Mutating a helical minibinder against a PadR family regulator

The target was a PadR family transcriptional regulator from Frondihabitans sp. PhB188, or possibly one domain of it: MGGFGRGGDRSRRSRARPGNIRLVILALLGEAPSNGYALMKSIAERTDNAWQPSPGSMYPTLSQLVDNDLIHDTKSGGQQTFALTTEGATFEAAHTAEIDDAWNEARANTNPDGDEFLASALKLAGATKQFSFSATPEQRKAGRNKMDEARRALYSILAE

The starting binder was a 64-residue miniprotein: GPSPEEVEAFYERFDAIDDRFRRRIRRARRAGASSEEILALYDQRADAWARLDEAYERFLAENQ

Modelled complex:
Amino acid sequence: MGGFGRGGDRSRRSRARPGNIRLVILALLGEAPSNGYALMKSIAERTDNAWQPSPGSMYPTLSQLVDNDLIHDTKSGGQQTFALTTEGATFEAAHTAEIDDAWNEARANTNPDGDEFLASALKLAGATKQFSFSATPEQRKAGRNKMDEARRALYSILAE
Amino acid sequence: GPSPEEVEAFYERFDAIDDRFRRRIRRARRAGASSEEILALYDQRADAWARLDEAYERFLAENQ
Repeated sequence: MGGFGRGGDRSRRSRARPGNIRLVILALLGEAPSNGYALMKSIAERTDNAWQPSPGSMYPTLSQLVDNDLIHDTKSGGQQTFALTTEGATFEAAHTAEIDDAWNEARANTNPDGDEFLASALKLAGATKQFSFSATPEQRKAGRNKMDEARRALYSILAE
Repeated sequence: GPSPEEVEAFYERFDAIDDRFRRRIRRARRAGASSEEILALYDQRADAWARLDEAYERFLAENQ
């Protein structure tokens, strides 16, 4: 007589998507240069504390934005701040709808603190890159098998 | 809850790691470092950030 409460519905929404923190950082830097702590506070304020990203989410994202030349670091009085580049300002202006969606998703999310699943995926990607650089042929075969198992497991979870 | 000053101090520690490795990577690239050497620097930064993030999460849990 069980079966009550099983949902096949995707209404249990995931947390803010990985790209969302990148988009809101760009939007905030479009208003003024800022630093990582101030950016976190602004995200929390704009989302009524529904989203308070950790520095562990913030700094890899900031670093990626610098590496992609969308922002640059500046130093004023010895404090590191970030500001949009010309490319970053162009990107922000071209993605206003996605930025609005990112803010709306964060406000609507009941568990808005970064996407732990994505954090795990990024850690795996880094480990895979390092692994492929150093692994023997036997280790590569074993590593591939583990990755194939993980891929199949994810599909199995989605089918439930 | 956690004090604002302590949270800011963690952010400053993350920022210092970012700044240090950014300078190291730029210097290594100018010196002609190999792809393997550059990837090792990125990995060292990721490890440093991961360890600091673990400390931050423990700090938050202790100050619920």

All structures and binding outcomes described here were computed, not measured.

The site centered on a target helix bearing Pro55, Gly56, Tyr59, Pro60, Ser63, Val66 and Asp67. On one side lay the target's Gly36, Tyr37 and Met40, and on the other its strand residues Asp73, Lys75, Gln79, Gln80 and Phe82. The binder's first helix spanned this surface, while its second lay against the central target helix. Each trial mutated the best binder so far, called the incumbent.

Trial 1 combined Glu36 to Trp with Tyr42 to Phe, both in the second helix. What the pair did was reduce predicted binding. Position 36 had no stable contact in either form, and both rings at 42 only grazed target Asp67. Binder Phe14 lost its contact with target Gly56, but the mutated sites themselves offered little explanation.

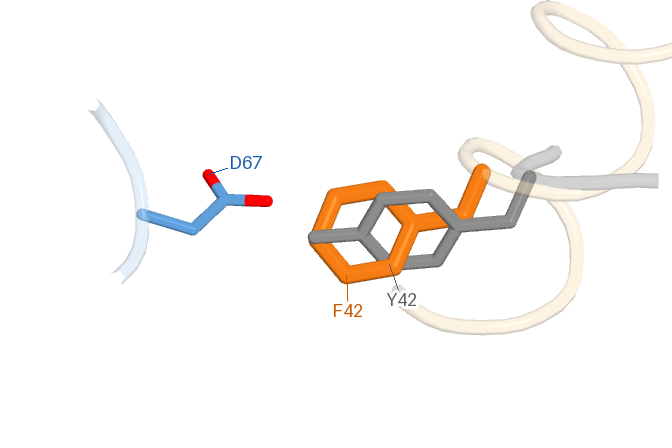
Tyr42 to Phe beside target Asp67, with the old side chain gray, the new one orange and target residues blue. Here and below, any dashes link polar atoms that lie close in one sampled model; the discussion ignores those that don't recur across predictions.

Trial 2 paired Asp19 to Glu, in the first helix, with Trp49 to Ser, in the second. Once these were made, the modelled interaction was severely undermined. Glu19 kept the salt bridge to target Lys75, but Ser49 gave up the indole's packing against target Tyr59, Pro60 and Ser63. The binder shifted, losing hydrogen bonds to target Tyr59 and Ser63. Removal of the large ring was a plausible cause, though this trial did not isolate it.

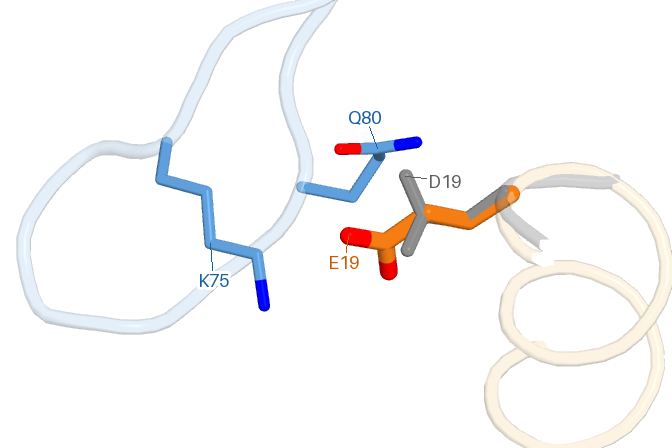
Asp19 to Glu near target Lys75 and Gln80, with the old binder superimposed on the new pose.

Introduced into the incumbent in trial 3, Arg26 to Asn produced about no net change in predicted binding, and was not kept. This first-helix position lost its salt bridge to target Asp73, and binder Asp18 came off target Tyr59. The bridge therefore seemed dispensable in the starting design.

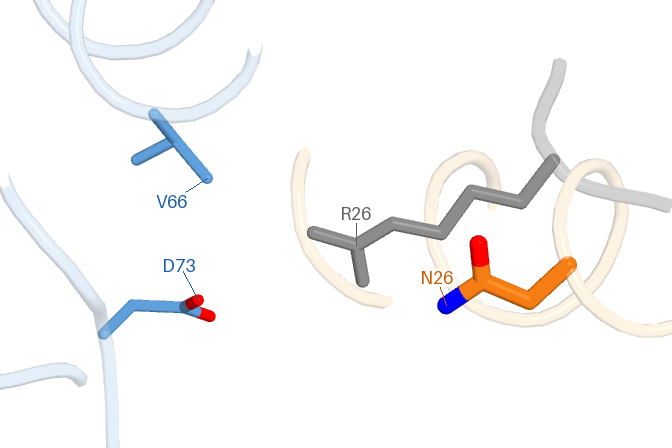
Arg26 to Asn, shown with target Val66 and Asp73.

In trial 4, Asp15 to Trp was predicted to be unfavorable for binding. The aspartate, midway along the first helix, had hydrogen-bonded to target Tyr59. Tryptophan gave up that bond and spread onto target Leu62, Ser63, Val66, Asp73 and Phe82. The pose moved, and although binder Arg22 found new polar partners, Phe14, Asp18 and Asp19 each lost an interaction. A broader footprint at one position apparently did not repay the disruption.

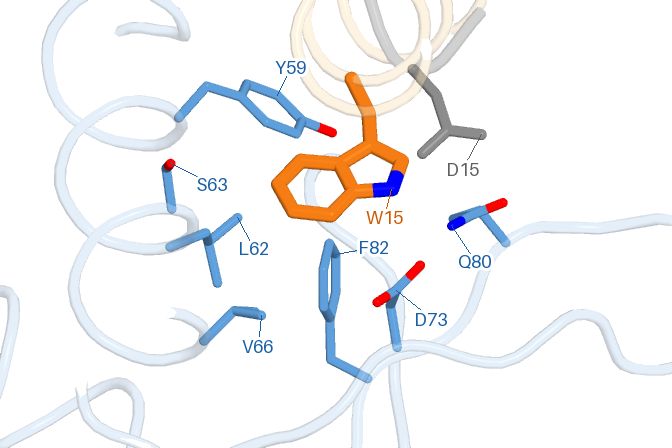
Asp15 to Trp among target Tyr59, Leu62, Ser63, Val66, Asp73, Gln80 and Phe82.

Trial 5 tested Glu8 to Tyr with Trp49 to Val, which together seemed to hurt predicted binding. Tyr8, early in the first helix, stayed against target Tyr37 and added a hydrogen bond to target Gln79. Val49 reached only target Pro60, and binder Arg45 lost its bond to target Ser63. As in trial 2, a smaller residue at 49 was the likelier liability.

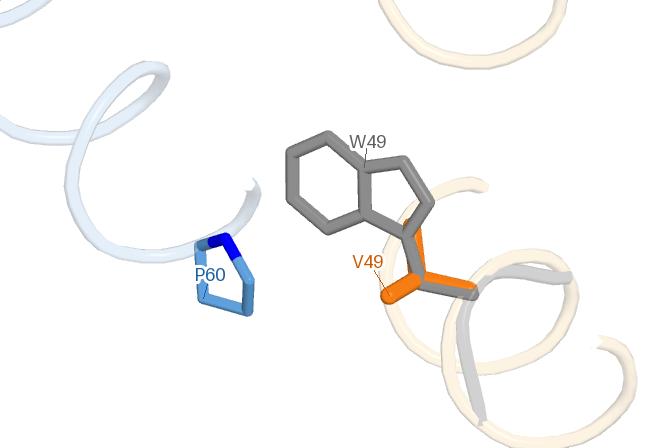
Trp49 to Val at target Pro60, with the old binder superimposed on the new pose.

The Asp53 to Ser variant of trial 6 was expected to bind more tightly than the incumbent, and replaced it. In the second helix, Asp53 had hydrogen-bonded to the backbone of target Gly56, which serine merely brushed. Binder Val7 also eased off target Tyr37, but binder Asp15 and Arg22 both gained hydrogen bonds to target Gln80. A small neutral residue may have let the binder settle better while avoiding the cost of partly burying a charge.

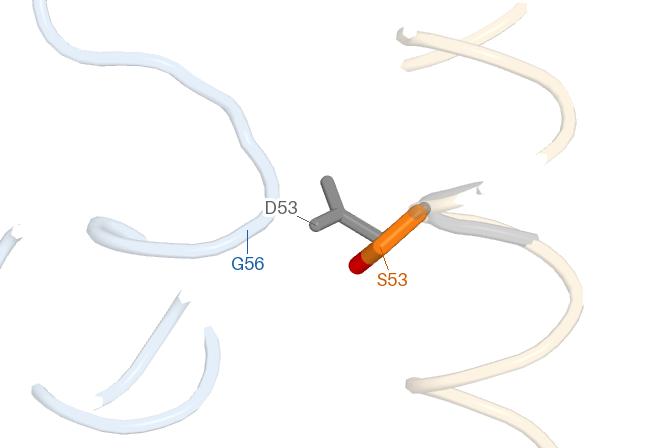
Asp53 to Ser beside target Gly56, with the old binder superimposed on the new pose.

Trial 7 made Asp19 to Glu alone, and its effect was to reduce predicted binding. Glutamate kept the bridge to target Lys75 and escaped the like charge of target Asp73, yet binder Asp15 lost both its bond and its packing with target Gln80. The extra methylene may have disturbed that polar cluster. The larger loss in trial 2 suggested that Ser49 had added harm there, although the incumbents differed.

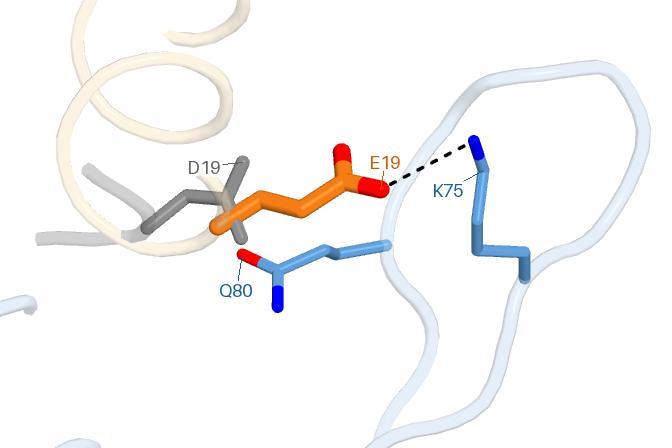
Asp19 to Glu with target Lys75 and Gln80.

Once Asp15 to Leu was made in trial 8, the predicted interaction was greatly weakened. Aspartate had hydrogen-bonded to target Tyr59 and Gln80, which a leucine side chain cannot do. The variant could not be placed reliably on the target, so its contacts were unknown. Together with trial 4, this suggested that position 15 needed a compact hydrogen-bonding group.

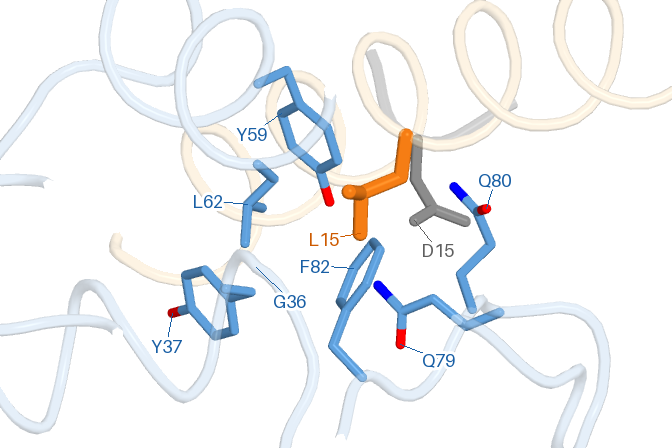
Asp15 to Leu, overlaid on the earlier design's pose, near target Tyr59, Gln79 and Gln80.

Introduced in trial 9, Arg26 to Ile produced a large loss in computed binding. The bridge to target Asp73 disappeared, but asparagine had removed it harmlessly before. This time binder Asp15, Asp19 and Arg22 also lost interactions with target Gln80. Perhaps the Ser53 design relied more on Arg26, or perhaps branched, hydrophobic isoleucine suited the position poorly.

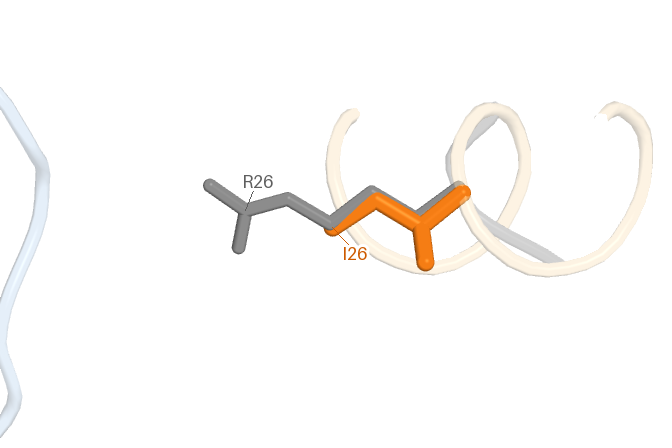
Arg26 to Ile, with the old binder superimposed on the new pose and no target residue near enough to draw.

In trial 10, Val7 to Thr was computed to be unfavorable for binding. Both residues only skimmed target Tyr37 and Met40, so the contacts did not explain the loss. Threonine is similar in shape but more polar, which may have mattered beside those hydrophobic side chains.

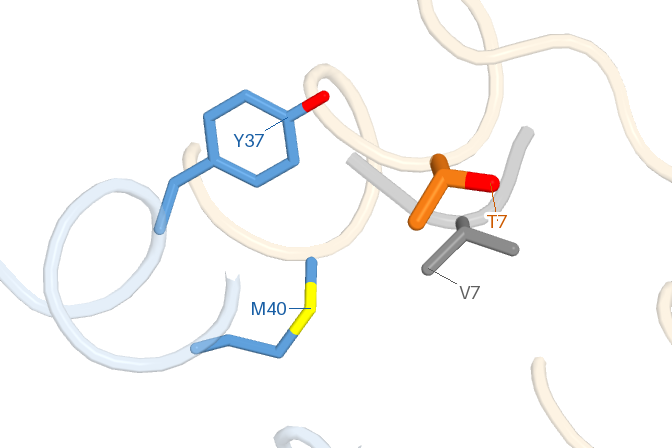
Val7 to Thr near target Tyr37 and Met40.

Trial 11 joined Phe14 to Tyr with Arg22 to Ser, and this first-helix pair seemed to hurt predicted binding badly. Tyr14 covered target Pro55, Gly56 and Tyr59 as phenylalanine had. Ser22, however, lost the arginine's salt bridge to target Asp73, its bond to target Gln80 and its packing against target Val66. Binder Asp15 also lost its bond to that glutamine. The contacts pointed toward position 22, without ruling out a cost from the new hydroxyl at 14.

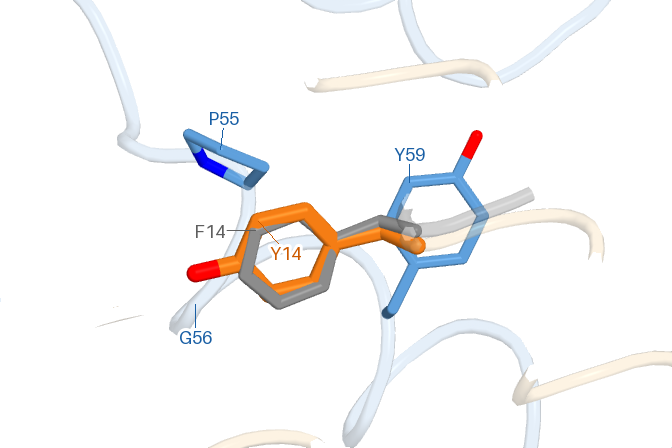
Phe14 to Tyr against target Pro55, Gly56 and Tyr59.

The Ala50 to Arg variant of trial 12 was expected to bind about as well as the incumbent, and was set aside. Neither residue at this second-helix position held a lasting contact. Binder Arg45 lost its bond to target Ser63, apparently at little cost.

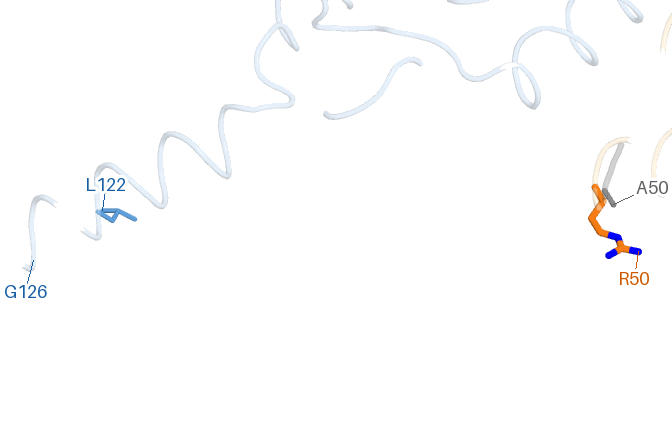
Ala50 to Arg, shown with target Leu122 and Gly126.

In trial 13, what Tyr11 to Trp did was boost predicted binding, giving a new incumbent. This first-helix tyrosine had nestled among target Gly36, Tyr37, Met40, Pro55, Met58 and Tyr59, with a hydrogen bond to the backbone of target Pro53. Tryptophan lost the bond but kept all those neighbors and added packing against target Pro53 and Ser54. The larger ring probably filled this mostly nonpolar hollow better, and unlike Trp15 it left the pose undisturbed.

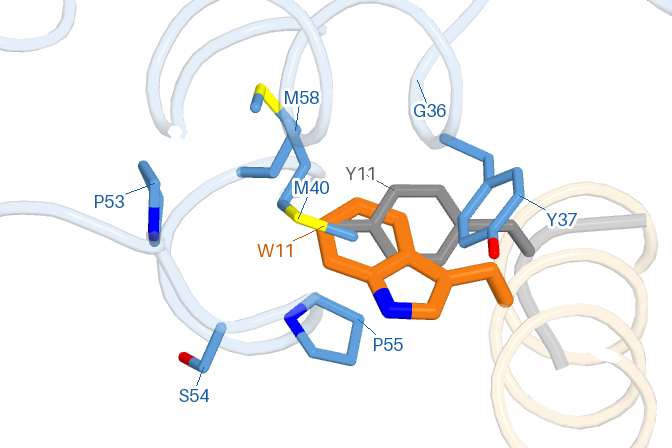
Tyr11 to Trp among target Gly36, Tyr37, Met40, Pro53, Ser54, Pro55 and Met58.

Once Glu12 to Asp and Asp18 to Ala were made in trial 14, the modelled interaction was undermined. Asp12 gained a hydrogen bond to target Gln79, whereas Ala18 still touched target Tyr59 but could not bond to target Gln80. Binder Trp11, Arg22 and Arg45 also shed contacts. The new bond seemingly failed to cover these losses, though neither mutation was tested alone.

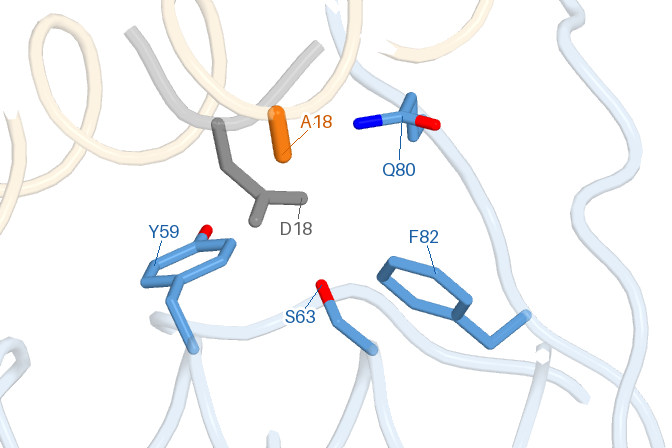
Asp18 to Ala near target Tyr59, Ser63, Gln80 and Phe82.

Introduced together in trial 15, Glu8 to Arg and Asp18 to Tyr produced a gain in predicted binding, and both were carried forward. Arg8 lay against target Tyr37 as glutamate had. Tyr18 reached across target Tyr59, Ser63, Gln80 and Phe82 and hydrogen-bonded to target Asp73, its ring and hydroxyl suiting a patch both aromatic and polar. Binder Asp19 took over from Asp15 in bonding to target Gln80, and binder Tyr42 settled against target Asp67. The contacts favored Tyr18 as the explanation, but the credit belonged to the pair.

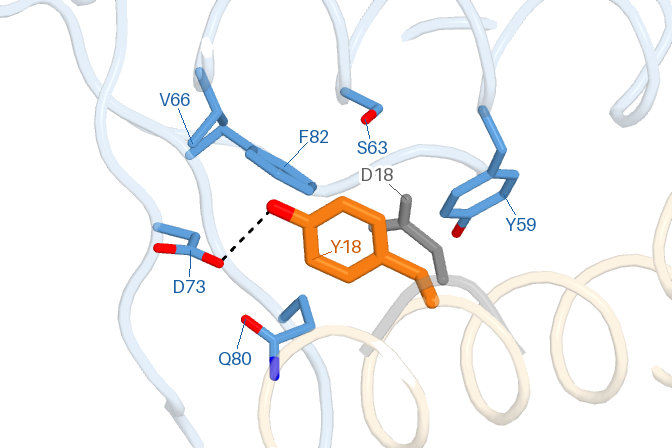
Asp18 to Tyr among target Tyr59, Ser63, Val66, Asp73, Gln80 and Phe82.

In trial 16, Trp11 to Leu with Phe14 to Tyr was predicted to be highly unfavorable. Leu11 retained only target Tyr37, Met40 and Pro55, and binder Arg8, Asp15 and Tyr18 each lost some packing. Tyr14 again kept the phenylalanine's partners. An underfilled hollow at 11 fitted the result of trial 13, although Tyr14 had now accompanied a large loss twice.

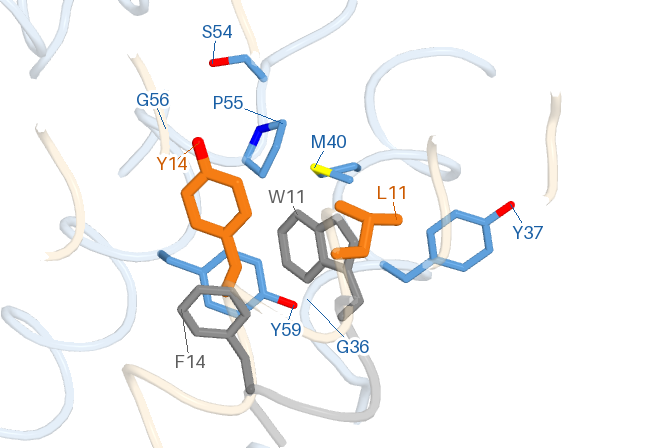
Trp11 to Leu and Phe14 to Tyr, with target Tyr37, Met40, Pro55, Gly56 and Tyr59.

Trial 17 tested Tyr18 to Leu with Trp49 to Ile, which seemed to hurt computed binding severely. Leu18 touched only target Phe82 and had no hydroxyl for target Asp73. Ile49 stayed on target Tyr59 but exchanged target Pro60 for Ser63. The binder shifted, and its Trp11, Phe14 and Asp19 lost contacts. Branched aliphatic groups probably could not stand in for the flat rings, though their separate costs were unknown.

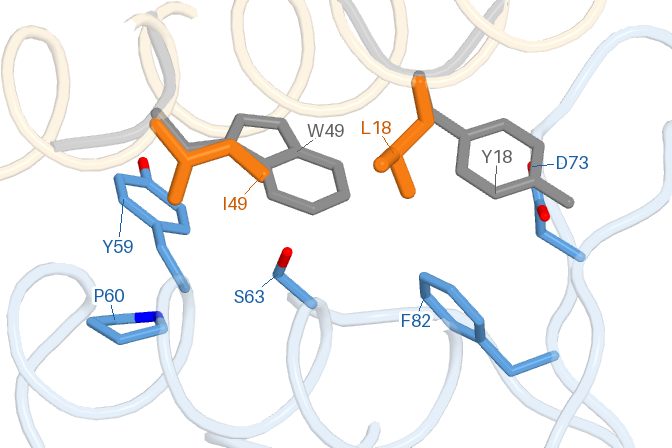
Tyr18 to Leu and Trp49 to Ile near target Tyr59, Pro60, Ser63, Asp73 and Phe82, with the old binder superimposed on the new pose.

The Leu60 to Met variant of trial 18 was expected to bind about as well as the incumbent, which stayed in place. This conservative exchange lay late in the second helix, where neither side chain consistently met the target.

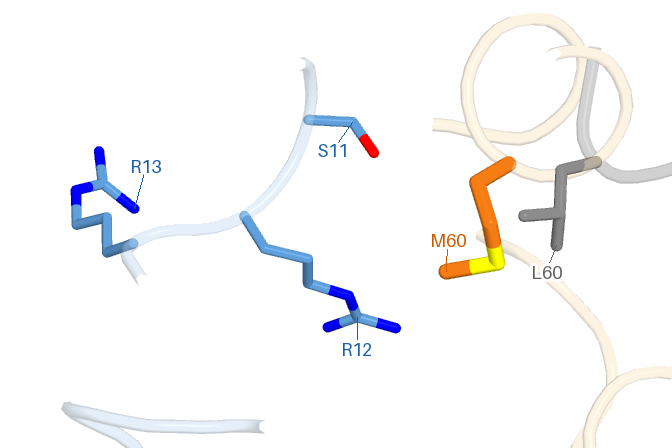
Leu60 to Met, shown with target Ser11, Arg12 and Arg13.

The best design overall came from trial 15 and carried Glu8 to Arg, Tyr11 to Trp, Asp18 to Tyr and Asp53 to Ser. It was predicted to bind far better than the start, with a confidently modelled interface.

Its sequence was: GPSPEEVRAFWERFDAIYDRFRRRIRRARRAGASSEEILALYDQRADAWARLSEAYERFLAENQ

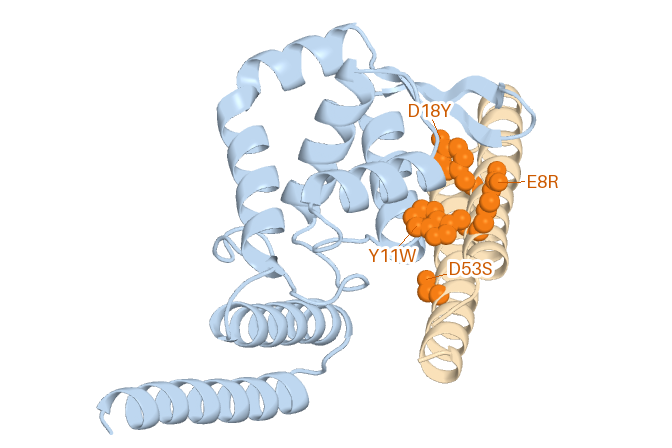
The final complex, with the target pale blue, the binder pale orange and side chains differing from the start as orange spheres.

The predictions favored a binder that surrounded target Tyr59 with aromatic rings: tryptophan at 11 in the hollow by target Met40, phenylalanine at 14 over target Pro55 and Gly56, tyrosine at 18 reaching target Asp73 and Phe82, and tryptophan at 49 against target Pro60. Of these, only position 11 was tested alone. Toward the target's strands they favored polar side chains of matched length, with binder Asp15 bonding to target Tyr59, binder Asp19 meeting target Lys75 and Gln80, and binder Arg22 pairing with target Asp73. At binder position 53, small neutral serine was preferred to aspartate.

They disfavored hydrophobic replacements at binder position 15, a longer acid at 19, isoleucine at 26 and threonine at 7. On the weaker evidence of paired mutations, they also argued against shrinking the side chains at 11, 18, 22 and 49, or adding a hydroxyl at 14.